Interviewer: The target is a C_GCAxxG_C_C family protein from Methanomassiliicoccus: MDEKTVADLFKNGIACSQIVFSELSDDVGINKDDARKIASLFGGGIWSGEVCGAFTGALMALGLKYGHCKEGDVDAQNIGMSKLMEFKSKFEKEYGSVVCRKIMGYDLSVPEEMKMIEEKGLFENFCPKLVCRTIQIAEDMLSEDKP

The starting design is an 86-residue minibinder: MSEAEERQLRAQIAHAEWMVYVLRKNAERAPPSDEARRRNLERLAGELSRIIDRLIEALEAGDSAEAERWLRANRRLNRRISRALN

Computed backbone of the complex, before any changes:
Amino acid sequence: MDEKTVADLFKNGIACSQIVFSELSDDVGINKDDARKIASLFGGGIWSGEVCGAFTGALMALGLKYGHCKEGDVDAQNIGMSKLMEFKSKFEKEYGSVVCRKIMGYDLSVPEEMKMIEEKGLFENFCPKLVCRTIQIAEDMLSEDKP
Amino acid sequence: MSEAEERQLRAQIAHAEWMVYVLRKNAERAPPSDEARRRNLERLAGELSRIIDRLIEALEAGDSAEAERWLRANRRLNRRISRALN
């Protein structure tokens, strides 16, 4: 998926978390529409400038492959935490934080700062790059354990 | 207005501003042969922008009742927005 496609999805009201999780959906065996629905509430850092929606969208995919679902399954829990720490480290190395307002330098939940985001065109010239890079990092990690 | 109420209102304003962005981008992308669609989307963006201005005023004044009044107006407008974007 390229940056222009991501920017077009933003213009159609599809959030960063939805784009990331749905793009990874084939890698983890979930329906694309279901992935979009699950991720739909995580855009804009939960609309509060909190944890980056691209980051959480990738975690949803990593969770489907590496997460635990059974009580007492400590081995699966440890694998999932290892993947979380690896992904977080790679993401923070590139962006300095997992928090949307820190990554962008503006808090979209503060109206004056949302105006700056729009004036600087960050939904066109920054966030699409972040989304594409996040998908790449997550896909590389998901491919490490090919059967 | 409590801090929690302020945070919730800010999130709702941010989402509404995102919707204004979506409306304006769809108006810009409307086919030249469909001027009515462009004008309708621009009208809806203007209506939503005015509601957002009222929400910001309520936030600054700490006026929970006024904020709820304009959040209800936003919810009513959202039905028209949904039809226009589909």
């Amino acid at each position: 998926m390229d940056e222009k496609t991501v920017a077009d999805l933003f213009k159609n009201g599809i959030a960063c978390s939805q784009i990331v999780f749905s793009e990874l959906s084939d890698d983890v065996g979930i329906n694309k529409d279901d992935a979009r629905k699950i991720a739909s509430l995580f855009g804009g850092g939960i609309w509060s400038g909190e944890v980056c929606g691209a980051f959480t969208g990738a975690l949803m995919a990593l969770g489907l492959k590496y997460g635990h679902c059974k009580e007492g399954d400590v081995d699966a829990q440890n694998i999932g935490m290892s993947k979380l720490m690896e992904f977080k480290s790679k993401f923070e190395k590139e962006y300095g934080s997992v928090v949307c307002r820190k990554i962008m330098g503006y808090d979209l939940s503060v109206p004056e700062e949302m105006k700056m985001i729009e004036e600087k065109g960050l939904f066109e010239n920054f966030c699409p790059k972040l989304v594409c890079r996040t998908i790449q990092i997550a896909e590389d990690m998901l491919s490490e354990d090919k059967p | 207005m409590s801090e929690a109420e302020e945070r919730q209102l800010r999130a709702q304003i941010a989402h509404a501003e995102w919707m204004v962005y979506v409306l304006r981008k769809n108006a810009e992308r409307a086919p030249p042969s469909d001027e009515a669609r462009r004008r309708n989307l621009e009208r809806l963006a203007g209506e939503l922008s005015r509601i957002i201005d009222r929400l910001i005023e309520a936030l600054e004044a700490g006026d929970s009742a006024e904020a709820e009044r304009w959040l209800r107006a936003n919810r009513r407008l959202n039905r028209r927005i949904s039809r226009a974007l589909n």

Where do they meet?

Designer: The binder's first helix lies across target loops bearing Gly13, Trp47, Leu108, Ser109, Phe123 and Glu124, and helical stretches bearing Phe10, Lys11, Asn12, Pro111 and Met114. Its second helix also reaches Pro111. All structures and effects on binding here are a prediction model's presumably reasonable guesses, not measurements.

Interviewer: With the starting design as the template, does the binder substitution Trp18→Leu improve complementarity?

Designer: No, predicted binding worsens greatly. Trp18, on the first helix, rests against the target's Phe10, Gly13, Trp47 and Phe123, and the mutant cannot be placed reliably. Leucine is hydrophobic too, but probably too small to span this aromatic patch.

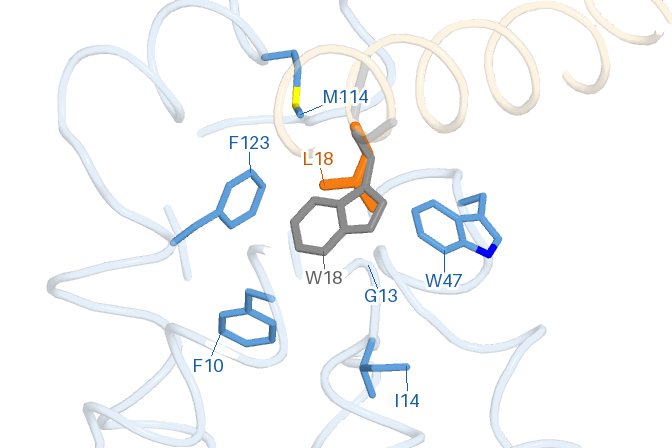
Trp18→Leu, with the old side chain gray, the new one orange, and target residues including Phe10, Trp47 and Phe123 blue. In every panel, a dashed line is a polar contact in that particular model; the text counts only contacts that most of the models share.

Interviewer: How should Ile56→Leu rank against the template?

Designer: Below it, in the prediction. Ile56, on the second helix, touches the target's Pro111. With leucine the binding arrangement is uncertain, so I can only suggest that moving the side chain's branch spoils the fit against the proline ring.

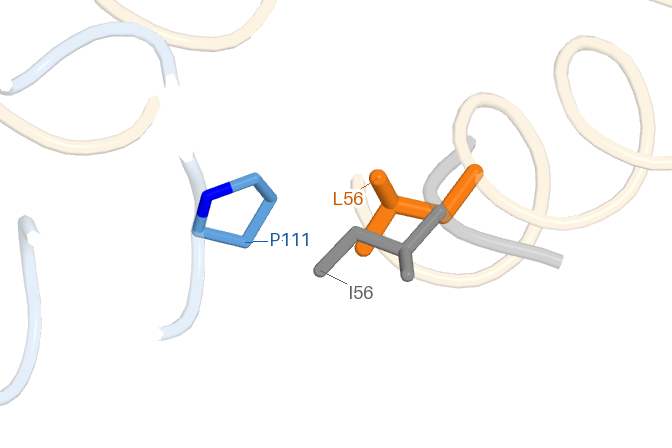
Ile56→Leu beside the target's Pro111.

Interviewer: Is Ala11→Phe an upgrade?

Designer: No, a large predicted downgrade. Ala11 sits against the target's Trp47, and no convincing complex emerges with phenylalanine. Aromatic rings can stack, but there is probably too little room here.

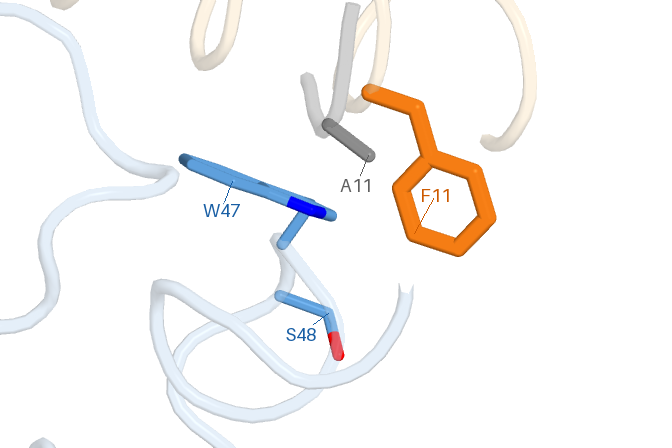
Ala11→Phe with the target's Trp47 and Ser48.

Interviewer: Is Tyr21→Asn/Glu60→Gln predicted to bind more strongly?

Designer: No, it appears to bind far more weakly. Tyr21 contacts the target's Lys11 and Phe123 and hydrogen-bonds to Glu124, while Glu60, on the second helix, lies near the target's similarly charged Glu112. The mutant has no dependable placement. Losing the ring plausibly outweighs any relief from repulsion, though the two effects aren't separated.

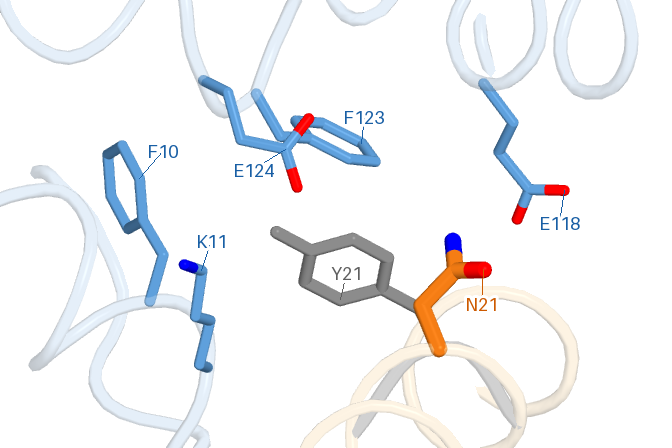
Tyr21→Asn, overlaid on the template's pose, with the target's Lys11, Phe123 and Glu124.

Interviewer: Does Ala14→Gly/Lys25→Leu improve the fit?

Designer: No, computed binding is much worse. Ala14 touches the target's Leu108, and Lys25 lies against the target's Lys11 and forms a salt bridge with Glu124. The mutant's position is unresolved. Glycine removes a methyl group and can loosen a helix, while leucine cannot pair with a charge; either could be responsible.

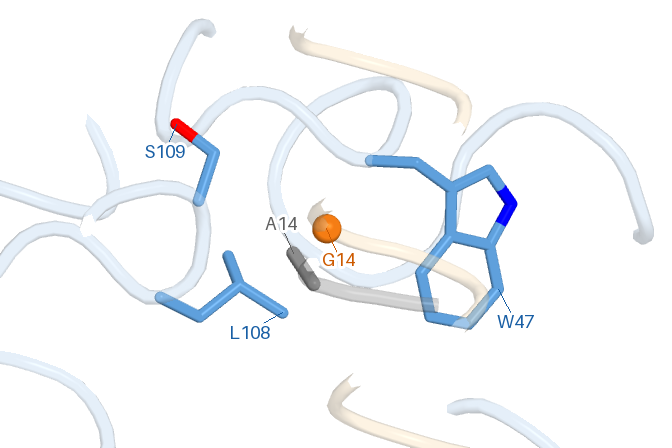
Ala14→Gly with the target's Trp47, Leu108 and Ser109.

Interviewer: Where does Asn26→His rank?

Designer: About level with the template, as modelled. Asn26 hydrogen-bonds to the backbone of the target's Lys11. Histidine instead leans on neighboring Asn12, and the binder's Val22 gains contact with the target's Gly13. The exchange seems to balance out, and the template keeps asparagine.

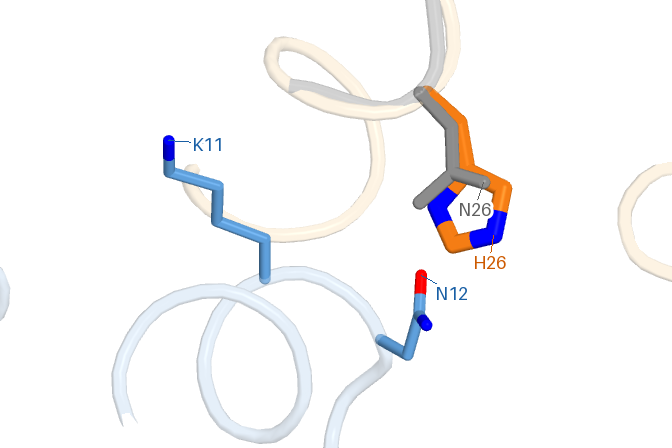
Asn26→His with the target's Lys11 and Asn12.

Interviewer: Is Glu17→Val an upgrade?

Designer: No, a predicted downgrade. Both side chains touch the target's Met114. The binder's Arg10 gains a hydrogen bond to the target's Ser109 backbone, while Tyr21 gains contact with the target's Glu118 but loses its hydrogen bond to Glu124. That loss may matter, as may valine's poor suitability for helices.

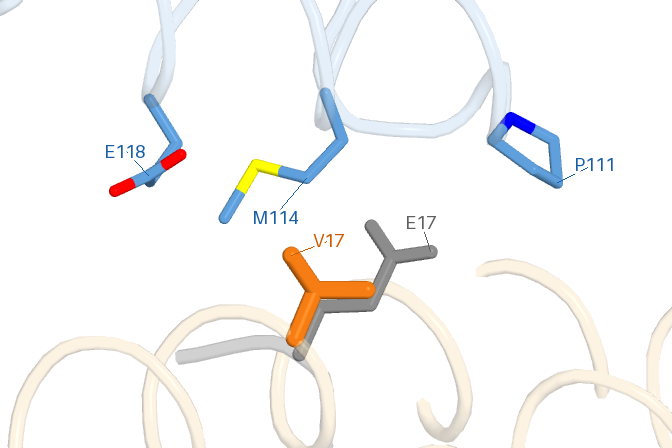
Glu17→Val with the target's Pro111, Met114 and Glu118.

Interviewer: Is Ile13→Lys expected to bind more strongly?

Designer: No, it is expected to bind more weakly. Ile13 only grazes the target's Pro111, yet the mutant cannot be positioned with confidence. So slight a contact doesn't readily explain the result.

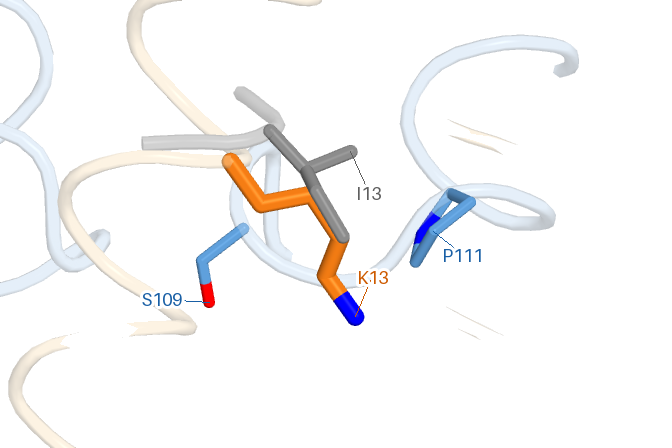
Ile13→Lys near the target's Ser109 and Pro111.

Interviewer: Does Glu17→Tyr improve complementarity?

Designer: No, predicted binding is essentially unchanged. Tyrosine keeps the contact with the target's Met114 and extends to Pro111 and Lys115. Covering more surface apparently isn't enough here, so the starting design remains the template.

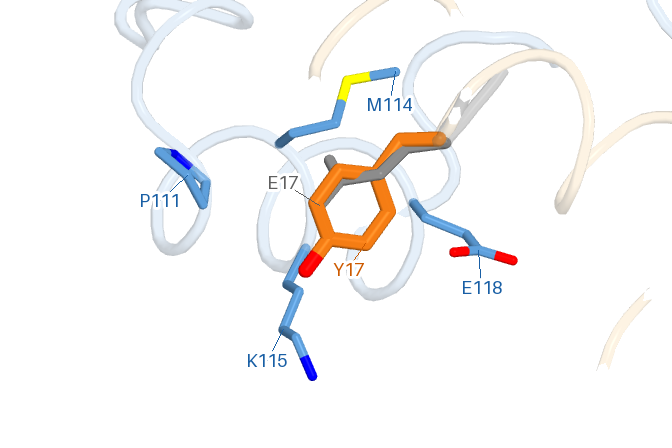
Glu17→Tyr with the target's Pro111, Met114 and Lys115.

Interviewer: How should Glu17→Gln be ranked?

Designer: Above the template in predicted binding, so it becomes the new template. Glutamine still touches the target's Met114, and now meets Pro111 and hydrogen-bonds to its backbone. An amide can donate to a backbone carbonyl, which charged glutamate cannot, and that may explain the gain. The binder's Ile13 and Tyr21 also settle against the target's Pro111 and Glu118, respectively.

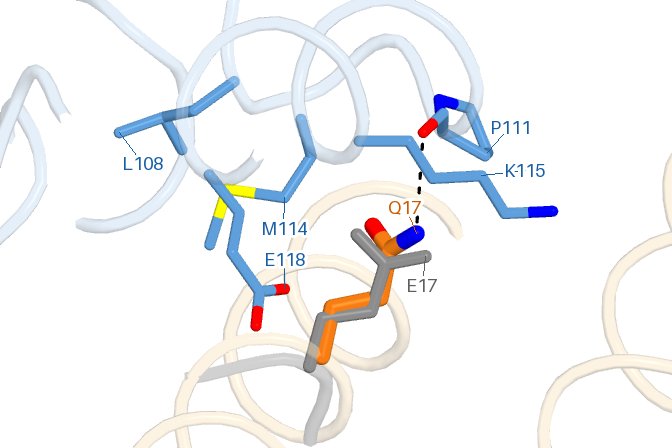
Glu17→Gln with the target's Pro111, Met114 and Glu118.

Interviewer: Is Tyr21→Phe/Val22→Ile an upgrade on that?

Designer: No, more of a sidegrade in the prediction, and neither is kept. Phenylalanine lacks the hydroxyl that bonds to the target's Glu124, but touches that residue and Phe123, trading Lys11 and Glu118 for Phe10. Binder position 22 shifts from the target's Lys11 to Gly13, which the binder's Trp18 stops touching. The ring at 21 may matter more than its hydroxyl, although isoleucine could be compensating.

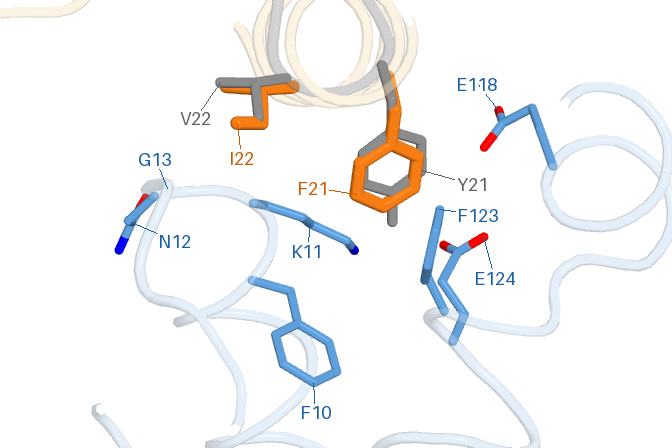
Tyr21→Phe/Val22→Ile with the target's Phe10, Lys11, Gly13, Phe123 and Glu124.

Interviewer: Is His15→Leu predicted to bind more strongly?

Designer: No, its modelled binding is weaker. Both residues lie against the target's Trp47, so the contacts leave the difference unexplained. Perhaps histidine's flat ring suits the indole better than a branched aliphatic chain does.

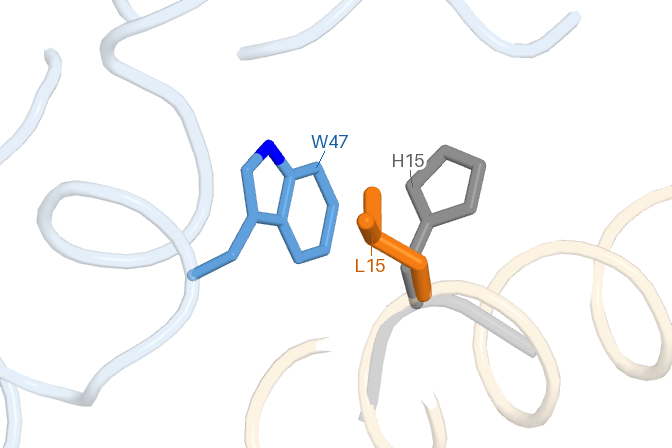
His15→Leu beside the target's Trp47.

Interviewer: Does Gln17→Met/Asn26→Gln improve complementarity?

Designer: Yes, predicted binding improves, and both substitutions enter the template. Met17 gives up the backbone hydrogen bond but lays its flexible, nonpolar chain against the target's Pro111, Met114 and now Lys115. The longer Gln26 keeps the bond to the target's Lys11 backbone and adds one to Asn12. The binder's Val22 also gains contact with the target's Gly13. Neither substitution can be credited alone.

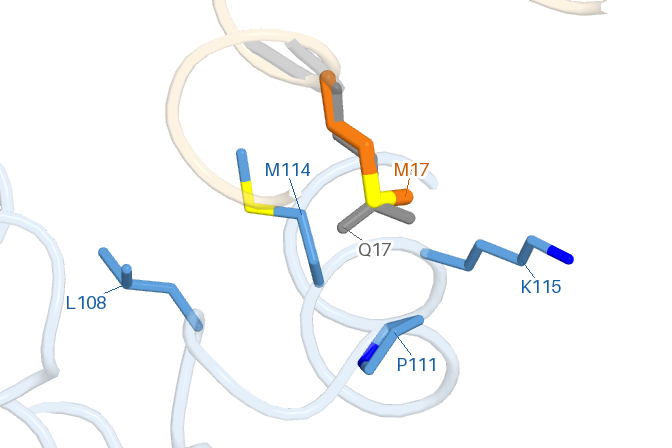
Gln17→Met with the target's Pro111, Met114 and Lys115.

Interviewer: How does Ala14→Ser/Tyr21→Asp rank against this template?

Designer: Far below it, by prediction. Ala14 meets the target's Leu108, and Tyr21 its Lys11, Phe123 and Glu124, whereas the mutant finds no trustworthy binding mode. Serine brings polarity to a nonpolar contact, and aspartate replaces the ring with a negative charge near Glu124. Both could hurt.

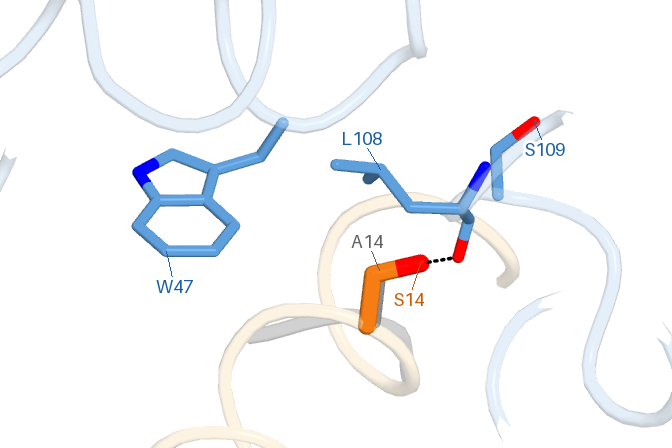
Ala14→Ser with the target's Trp47, Leu108 and Ser109.

Interviewer: Is Ala14→Tyr/Lys25→Asp an upgrade?

Designer: No, a severe computed downgrade, with no reliable picture of the complex. Tyrosine may overcrowd alanine's place beside the target's Leu108, and aspartate could turn the salt bridge with its Glu124 into repulsion. Their shares of the loss are unknown.

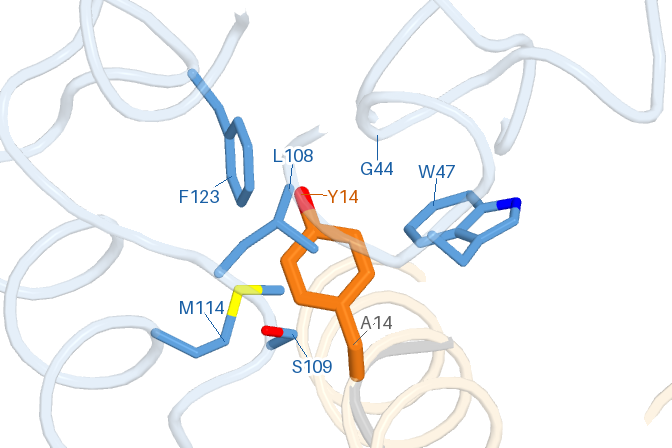
Ala14→Tyr, overlaid on the template's pose, with the target's Trp47, Leu108, Met114 and Phe123.

Interviewer: Is Gln26→Glu predicted to bind more strongly?

Designer: No, the prediction is weaker binding. Gln26 hydrogen-bonds to the target's Lys11 backbone and to Asn12, while glutamate only brushes those residues. Their shapes are nearly identical, which suggests that losing the amide donor, or adding charge, is the cost.

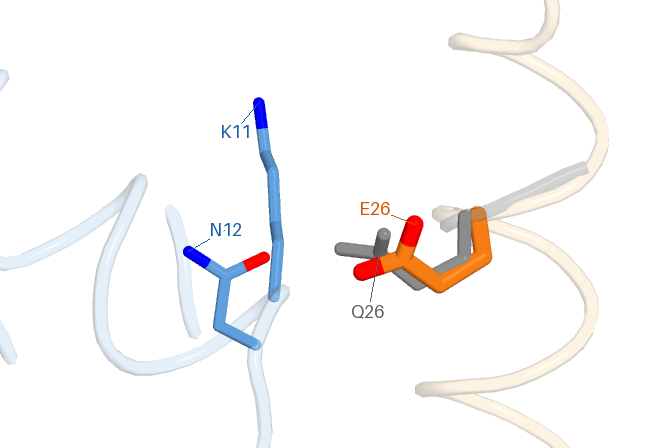
Gln26→Glu with the target's Lys11 and Asn12.

Interviewer: Which design comes out best overall?

Designer: The one carrying Glu17→Met/Asn26→Gln relative to the start, with a confidently modelled interface and far better predicted binding: MSEAEERQLRAQIAHAMWMVYVLRKQAERAPPSDEARRRNLERLAGELSRIIDRLIEALEAGDSAEAERWLRANRRLNRRISRALN

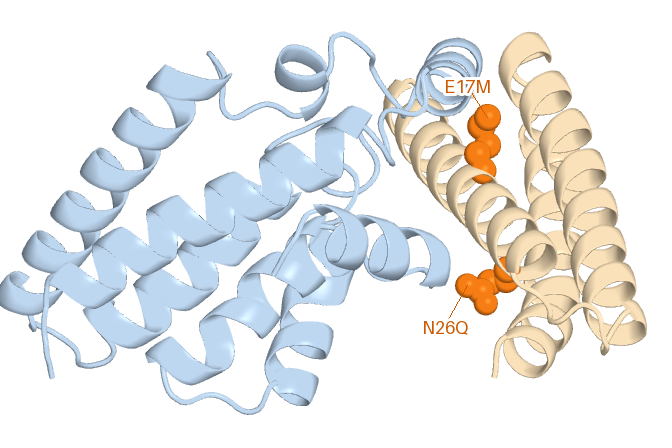
The whole final complex, with the target pale blue, the binder pale orange, and the substituted Met17 and Gln26 side chains as orange spheres.

Interviewer: What does this target want from a binder?

Designer: The predictions favor a helix with a large aromatic residue, Trp18, against the target's Phe10, Trp47 and Phe123, alongside a small Ala11 and the ring of His15. They also favor alanine at 14, an aromatic ring at 21 and a positive charge at 25 facing the target's Glu124, though that evidence comes from paired substitutions.

Binder position 17 does well with an uncharged, flexible chain against the target's Pro111 and Met114: glutamine, or methionine together with Gln26. Position 26 seems to suit a hydrogen-bond donor near the target's Lys11 and Asn12, and the isoleucines at 13 and 56 are worth keeping.

The predictions argue against bulk at 11, leucine at 15 or 18, valine at 17 and an acid at 26. More tentatively, they discourage replacing Ala14 or placing acids at 21 and 25.